# Fitting a nanobody to a chlamydial secretion chaperone

How does a binder hold a surface where greasy side chains lie among charges and exposed backbone? That was the problem posed by this type III secretion system chaperone from Chlamydiia, at a site pieced together from loops, strands and a helix.

The target sequence: MPAHTFESLLRELSEKIQLPLESSSNNNISLKLKDNEVVLQKDSKQPFLIISFEIAEIPIGRYRENLLREALKFNALNQLHAGVFAFSKKEQKLILFEMLPFSDISADQVFSIMQLLSEKVSLWKEALNRGNTPMIDPSSQARSGGGIFGIRP

The starting nanobody: QVQLQESGGGLVQAGGSLRLSCAASGTSFDILIMGWYRQAPGKEREFVAAINIVGRTKYADSVKGRFTISRDNAKNTVYLQMNSLKPEDTAVYYCAVKGIDFGTGKPKDYWGQGTQVTVSS

Predicted complex (target, then binder):
């Protein structure tokens, strides 16, 4: 059943993951999903849930420029994948997020999206720790039999 | 397991419209992406349109501007509104779904039985 409010969503999600969820004074919740911290926020203007992960702080330089270019390419070319990359200038951090209207989602769906985003975050964190960016393997694209909608495991 | 029920196909004159529906049912799964493929006689099955769990869409170039995909997450149902139909749109249209099986935690692909769309000139 779709959530209609931030509070009802948090209640259902708390039951699903069997952890109490405590909102902060800013209508947001932080929780740890495996090795990644996810923030769930209520949008201030519209009835949207924001799911976000901070990936890494990235200092000014050529590496940052290249990384952000690749993130924007990913956003443009992978429309069916969950997650939109963004850069927070205030915090100097690469983030991955989604915005979801409360009327269209359930707690089960939110949890699934959180897990999918967390896996992608882990991939990008690992690549960044080695000074690289995640790249689609050309040989796996050539095989094309890996799944429908252009999505690979 | 996921079961797919397609509806809305039929015969229509060129320039006309049809709306396809596909309802997904079953237990122990989440539906990540829903969409449509089509296969004309003697041709390979080709992608038409898809919509993900957050509402982002993708269309084949041949249908952009004419077809609109939409999704009702509460009903696990995907719709394909097909406008300005052309004879080359004639095909069997297959509902396709990418889900996550809660038992294995792995993505799995599901296909419908197909529904015939015929566009007369």

Structures and outcomes alike were computed, by predicting and comparing interfaces, and none was measured. Numbering runs sequentially along each chain, not by an antibody scheme. Each design was made from the best one so far, which we will call the reference.

## Around the target's C-terminal loop

We begin with I33L and D109Y. The binder's Ile33, in CDR1, lay against target Leu80, Phe149 and Ile151, while its Asp109, in CDR3, touched target Ile148 and hydrogen-bonded to its backbone. Adding both mutations was predicted to weaken binding. No reliable pose emerged to show why.

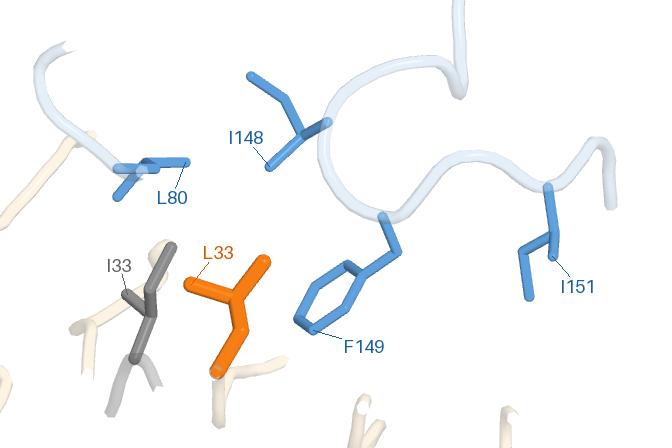
I33L, with the old side chain gray, the new one orange, and target Leu80, Ile148, Phe149 and Ile151 blue. In every panel, a dashed line is a polar contact in that particular model; the discussion ignores those that don't recur across predictions.

D109N changed only that partner of target Ile148. Relative to the reference, it weakened the predicted association. The pose was uncertain, but since asparagine nearly matches aspartate in size, the carboxylate itself probably mattered.

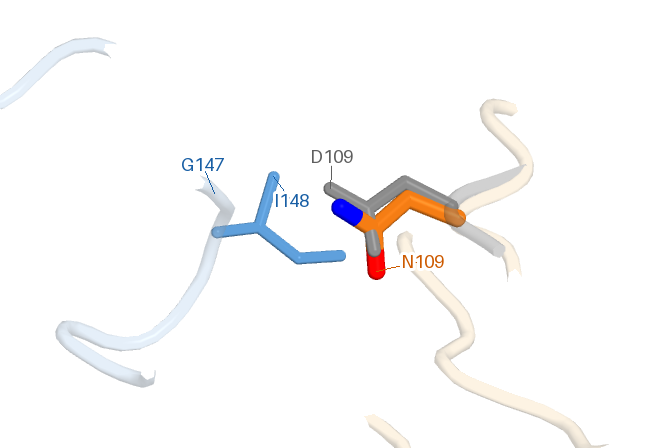
D109N, laid onto the reference pose beside target Gly147 and Ile148.

Next came I33L alone, at the position facing target Leu80, Phe149 and Ile151. The computed verdict was detrimental, again without a dependable structure. Leucine is similarly greasy but branches farther out, so shape may have counted here.

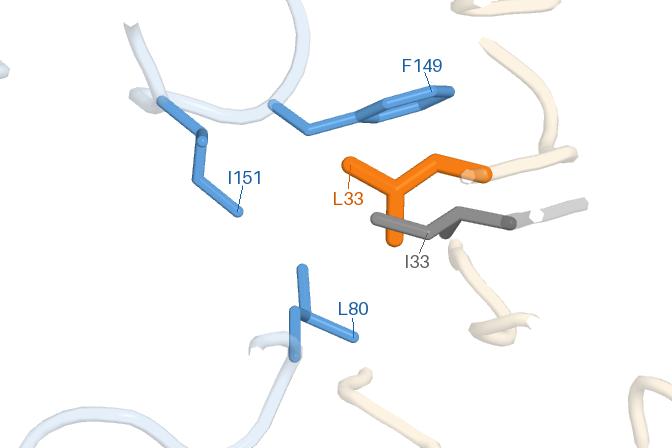
I33L among target Leu80, Phe149 and Ile151.

K58Y and K98L replaced two binder lysines: Lys58 in CDR2, which touched target Leu80, and Lys98 in CDR3, which ran along target Ile148, Phe149 and Ile151. Adding the pair was expected to loosen binding. The binder could not be placed reliably, and neither mutation could be singled out.

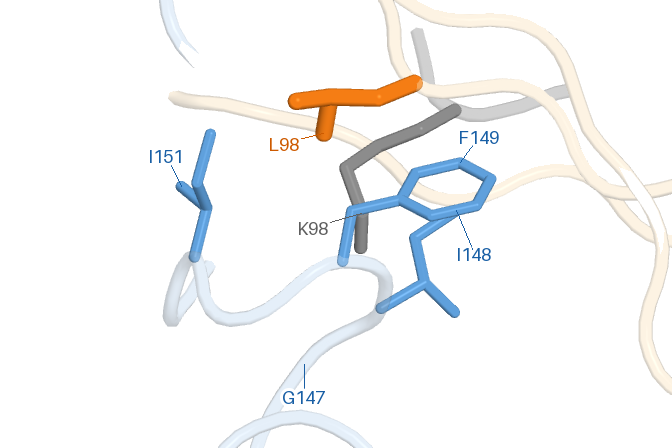
K98L near target Ile148, Phe149 and Ile151.

A96M and K98M changed that same CDR3 lysine along with binder Ala96, which rested on target Phe149. Compared with the reference, the modelled association weakened. Methionine at 96 might have crowded the ring, although the unsettled pose left that a guess.

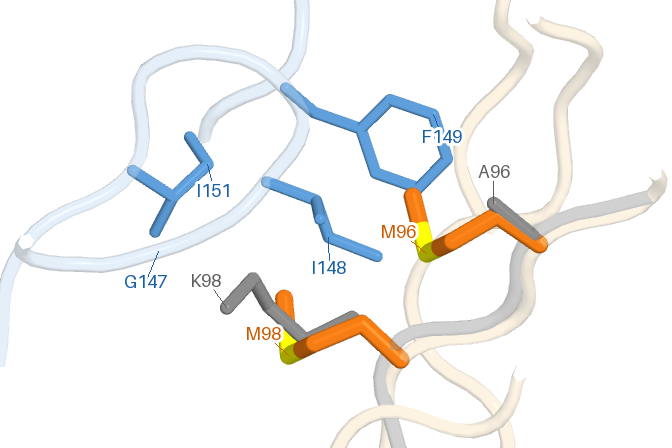
A96M and K98M, laid onto the reference pose near target Ile148, Phe149 and Ile151.

G35D gave a side chain to a CDR1 glycine that only grazed target Phe149. The predicted verdict was severely detrimental. No trustworthy pose resulted, but a charge forced into a tight, nonpolar space would plausibly be costly. The starting nanobody remained the reference.

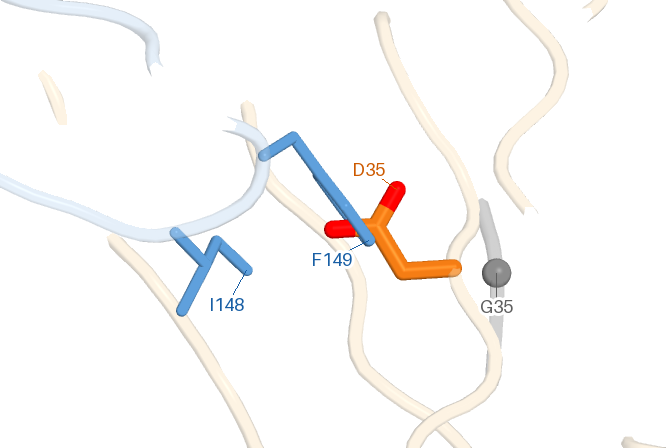
G35D, superimposed on the reference pose beside target Ile148 and Phe149.

## The helix face

I100R replaced a CDR3 isoleucine that leaned on Leu116 of the target's helix. Adding it was predicted to tighten binding, and this design became the reference. Arginine kept that contact and formed a salt bridge with target Glu119, while the binder's framework Asn73 gained a hydrogen bond to target Gln109. A hydrocarbon stem with a positive tip seemed well suited to a leucine lying beside a glutamate.

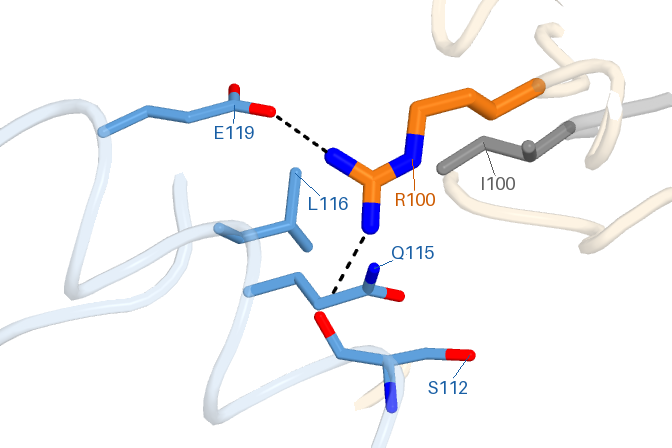
I100R facing target Ser112, Gln115, Leu116 and Glu119.

L32V and F102L came together. Binder Leu32, in CDR1, touched target Leu116, whereas Phe102, in CDR3, had no lasting partner. Relative to the reference, the pair strengthened the predicted association, and both were carried forward. Val32 still met the same leucine, and Leu102 stayed unengaged. Elsewhere, binder Arg56 gained hydrogen bonds to the backbone of target Gln79 and His81, and binder Asn73 lost its hydrogen bond. The nanobody may have settled differently, but we cannot credit either mutation alone.

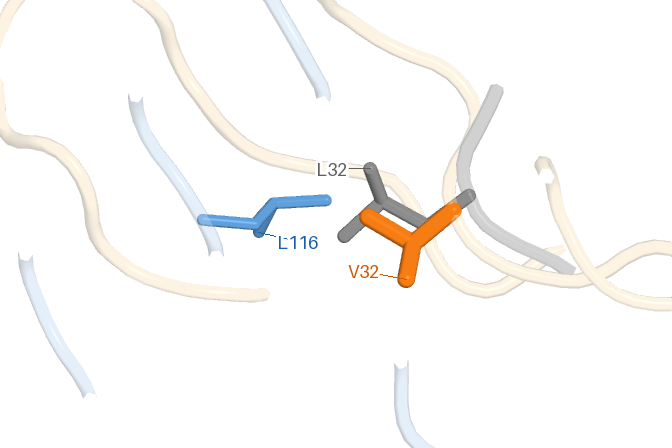
L32V beside target Leu116.

## Between the loops and the helix

I33F and V54R altered binder Ile33, then against target Leu80 and Phe149, and CDR2's Val54, against target Glu98, Leu100 and Ile113. The computed verdict was strongly detrimental, and the pose was unresolved. Either larger side chain could have overfilled its space.

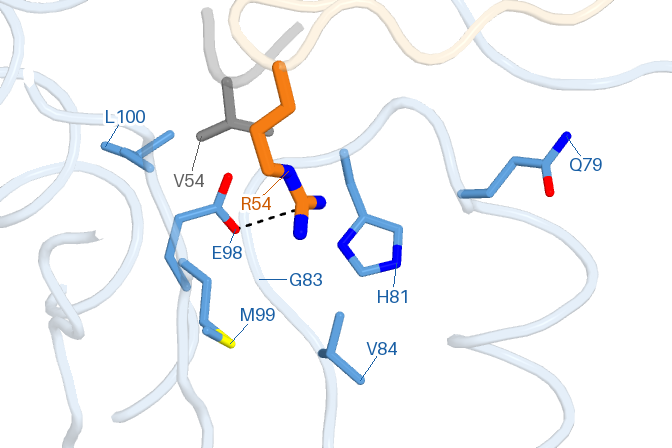
V54R near target Val84, Glu98 and Leu100.

I33L with K98Y changed that isoleucine and binder Lys98, which by now supplemented its loop contacts with a hydrogen bond to the backbone of target Ile151. Adding them was expected to weaken binding. Leu33 kept the isoleucine's partners and reached target Ile151, but Tyr98 gave up the hydrogen bond and the contact with target Ile148. Binder Tyr37 switched its hydrogen bond from the backbone of target Phe149 to that of Ile148, and binder Arg56 released target Gln79. Because I33L had already hurt alone, tyrosine's share was unclear.

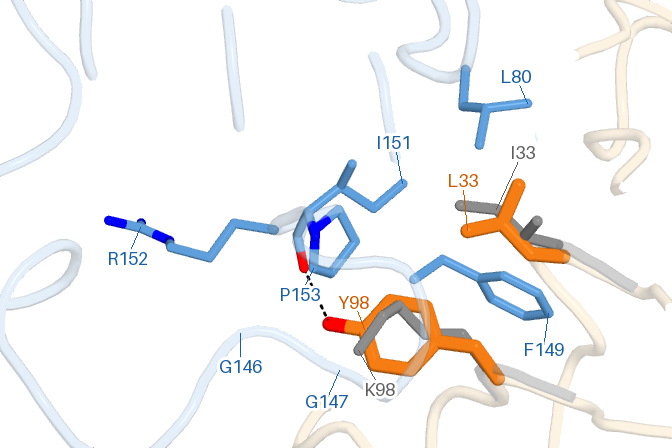
K98Y and I33L among target Leu80, Phe149 and Ile151.

D30H replaced a CDR1 aspartate that hydrogen-bonded to target Ser112. Relative to the reference, it left the predicted association about the same and was not kept. Histidine preserved the bond and also leaned on the serine, suggesting that the negative charge was dispensable.

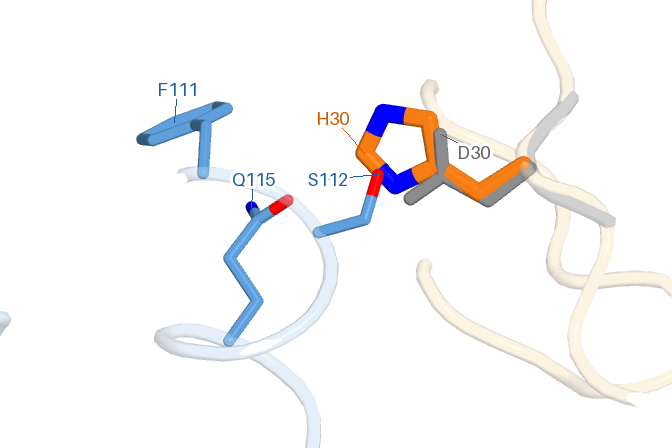
D30H beside target Phe111, Ser112 and Gln115.

R100P exchanged the binder arginine that spanned target Leu116 and Glu119. The modelled verdict was heavily detrimental. Proline held neither partner, and binder Arg56 lost its bonds to the target's backbone. Proline lacked the reach and the charge, and may also have bent CDR3.

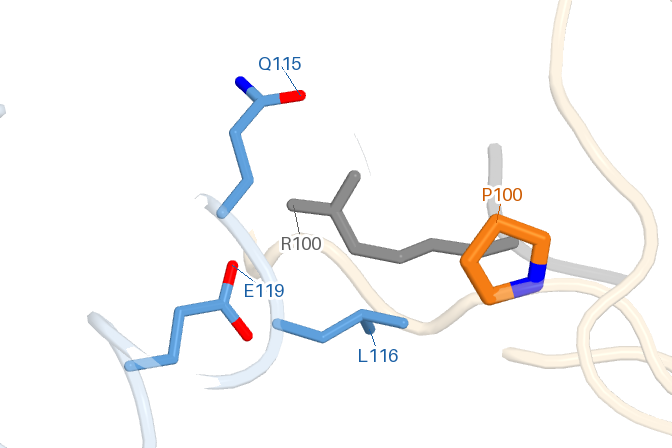
R100P opposite target Gln115, Leu116 and Glu119.

I33R and M34V changed neighbours in CDR1: Ile33, against target Leu80 and Phe149, and Met34, which merely brushed that phenylalanine. Adding both was predicted to make binding far weaker. Arg33 retained the contacts and even hydrogen-bonded to the backbone of target Leu80, while Val34 stayed marginal. However, binder Phe47 came off target Phe149, and binder Arg56 lost its bonds to the target's backbone. Burying a charge probably cost more than the new bond repaid, though the valine might have contributed.

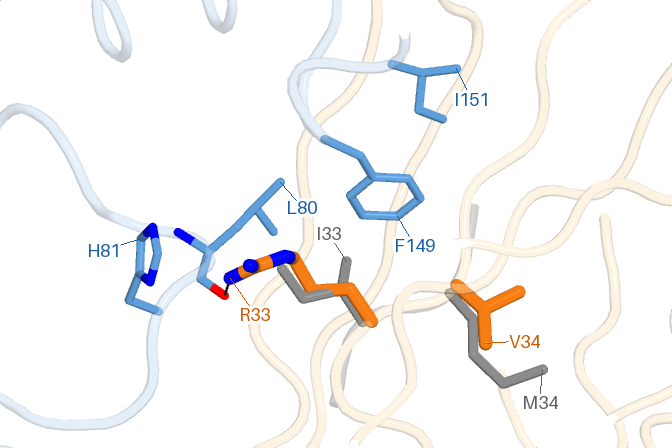
I33R and M34V near target Leu80, His81, Phe149 and Ile151.

## CDR2 and the flanks of the site

N52S was paired with P107Y. CDR2's Asn52 touched target Leu80 and hydrogen-bonded to the backbone there and at Gln79, while CDR3's Pro107 met target Pro153. Against the reference, the pair strengthened the computed association, and both were kept. Each new residue retained its packing partner, but Ser52 lacked the hydrogen bonds, and binder Lys98 left target Phe149. These contacts did not explain the gain.

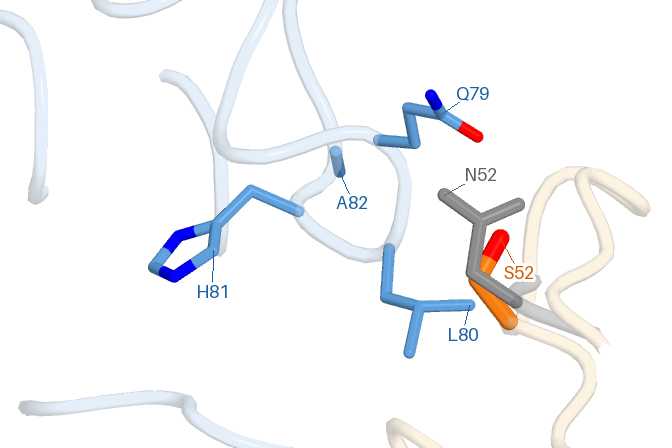
N52S alongside target Gln79, Leu80, His81 and Ala82.

V54R and L102G changed binder Val54, nestled against target Glu98, Leu100 and Ile113, and binder Leu102, which skimmed target Gln115. The predicted verdict was sharply detrimental. Arg54 formed a salt bridge with target Glu98 but abandoned the hydrophobic partners, and Gly102 made no stable contact. Binder Arg56 lost its own bridge to that glutamate and its bond to target His81. The arginines may have competed, although glycine could also have loosened CDR3.

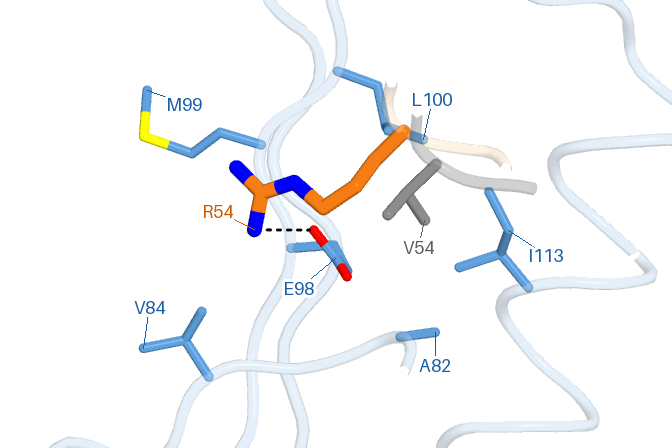
V54R among target Ala82, Glu98, Leu100 and Ile113.

R56K replaced the CDR2 arginine that paired with target Glu98 and bonded to the backbone of target Gln79 and His81. Adding it was expected to make binding weaker. Lysine kept the salt bridge and touched target Gln79, but made neither hydrogen bond. Apparently arginine's broad guanidinium group could serve several partners in a way that a single amine could not.

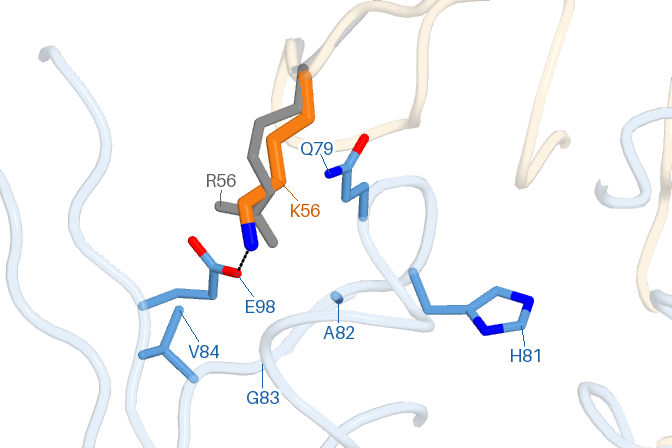
R56K near target Gln79, His81 and Glu98.

D30I returned to the CDR1 aspartate, which touched and hydrogen-bonded to target Ser112. Relative to the reference, it strengthened the predicted association and was kept. Isoleucine gave up the bond but lay across target Ser112, Gln115 and Leu116. The backbone of binder Ile53 also bonded to target Gln109, and binder Tyr107 reached target Ile151. Covering more of the helix seemed worth more than the polar contact that aspartate and histidine both offered.

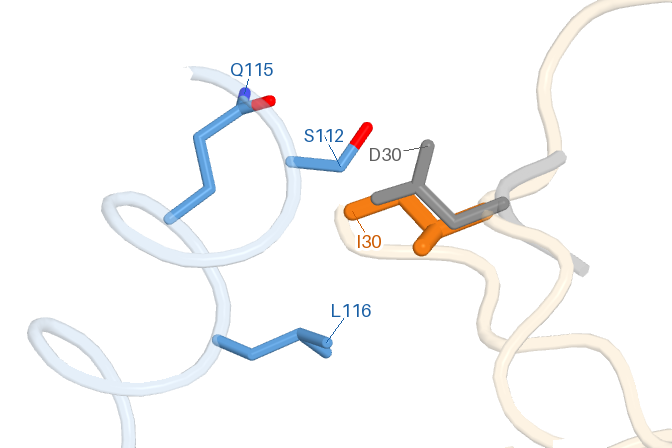
D30I against target Ser112, Gln115 and Leu116.

## The whole interface

The best design carried D30I, L32V, N52S, I100R, F102L and P107Y. It was predicted to bind far better than the starting nanobody, through a confidently modelled interface.

Its sequence: QVQLQESGGGLVQAGGSLRLSCAASGTSFIIVIMGWYRQAPGKEREFVAAISIVGRTKYADSVKGRFTISRDNAKNTVYLQMNSLKPEDTAVYYCAVKGRDLGTGKYKDYWGQGTQVTVSS

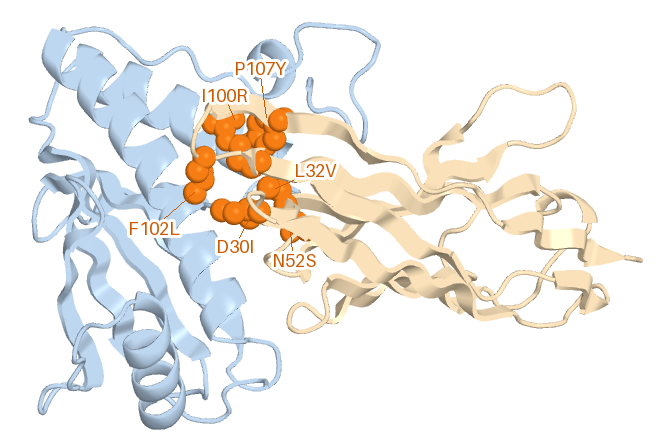
The final complex, with the target pale blue, the binder pale orange, and side chains that differ from the start as orange spheres.

So what did this target want? Along its helix, the predictions favored nonpolar cover for target Leu116, supplied by binder Ile30 and Val32, and an arginine at binder position 100 that also reached target Glu119.

Around target Leu80 and Phe149, they favored keeping the binder's close fit: isoleucine at 33, glycine at 35, and aspartate at 109 to hold the loop backbone. Framework Tyr37, Phe47 and Trp111 lined this region but were never varied. In CDR2, they favored Arg56, which engaged both a charge and the target's backbone. Support for binder Val32, Ser52, Val54, Ala96, Lys98, Leu102 and Tyr107 came only from paired mutations and was less certain.

The predictions argued against charge or extra bulk in the binder's nonpolar centre, proline at 100, and probably a second arginine at 54. A new hydrogen bond or salt bridge was no guarantee of improvement when established contacts were lost alongside it.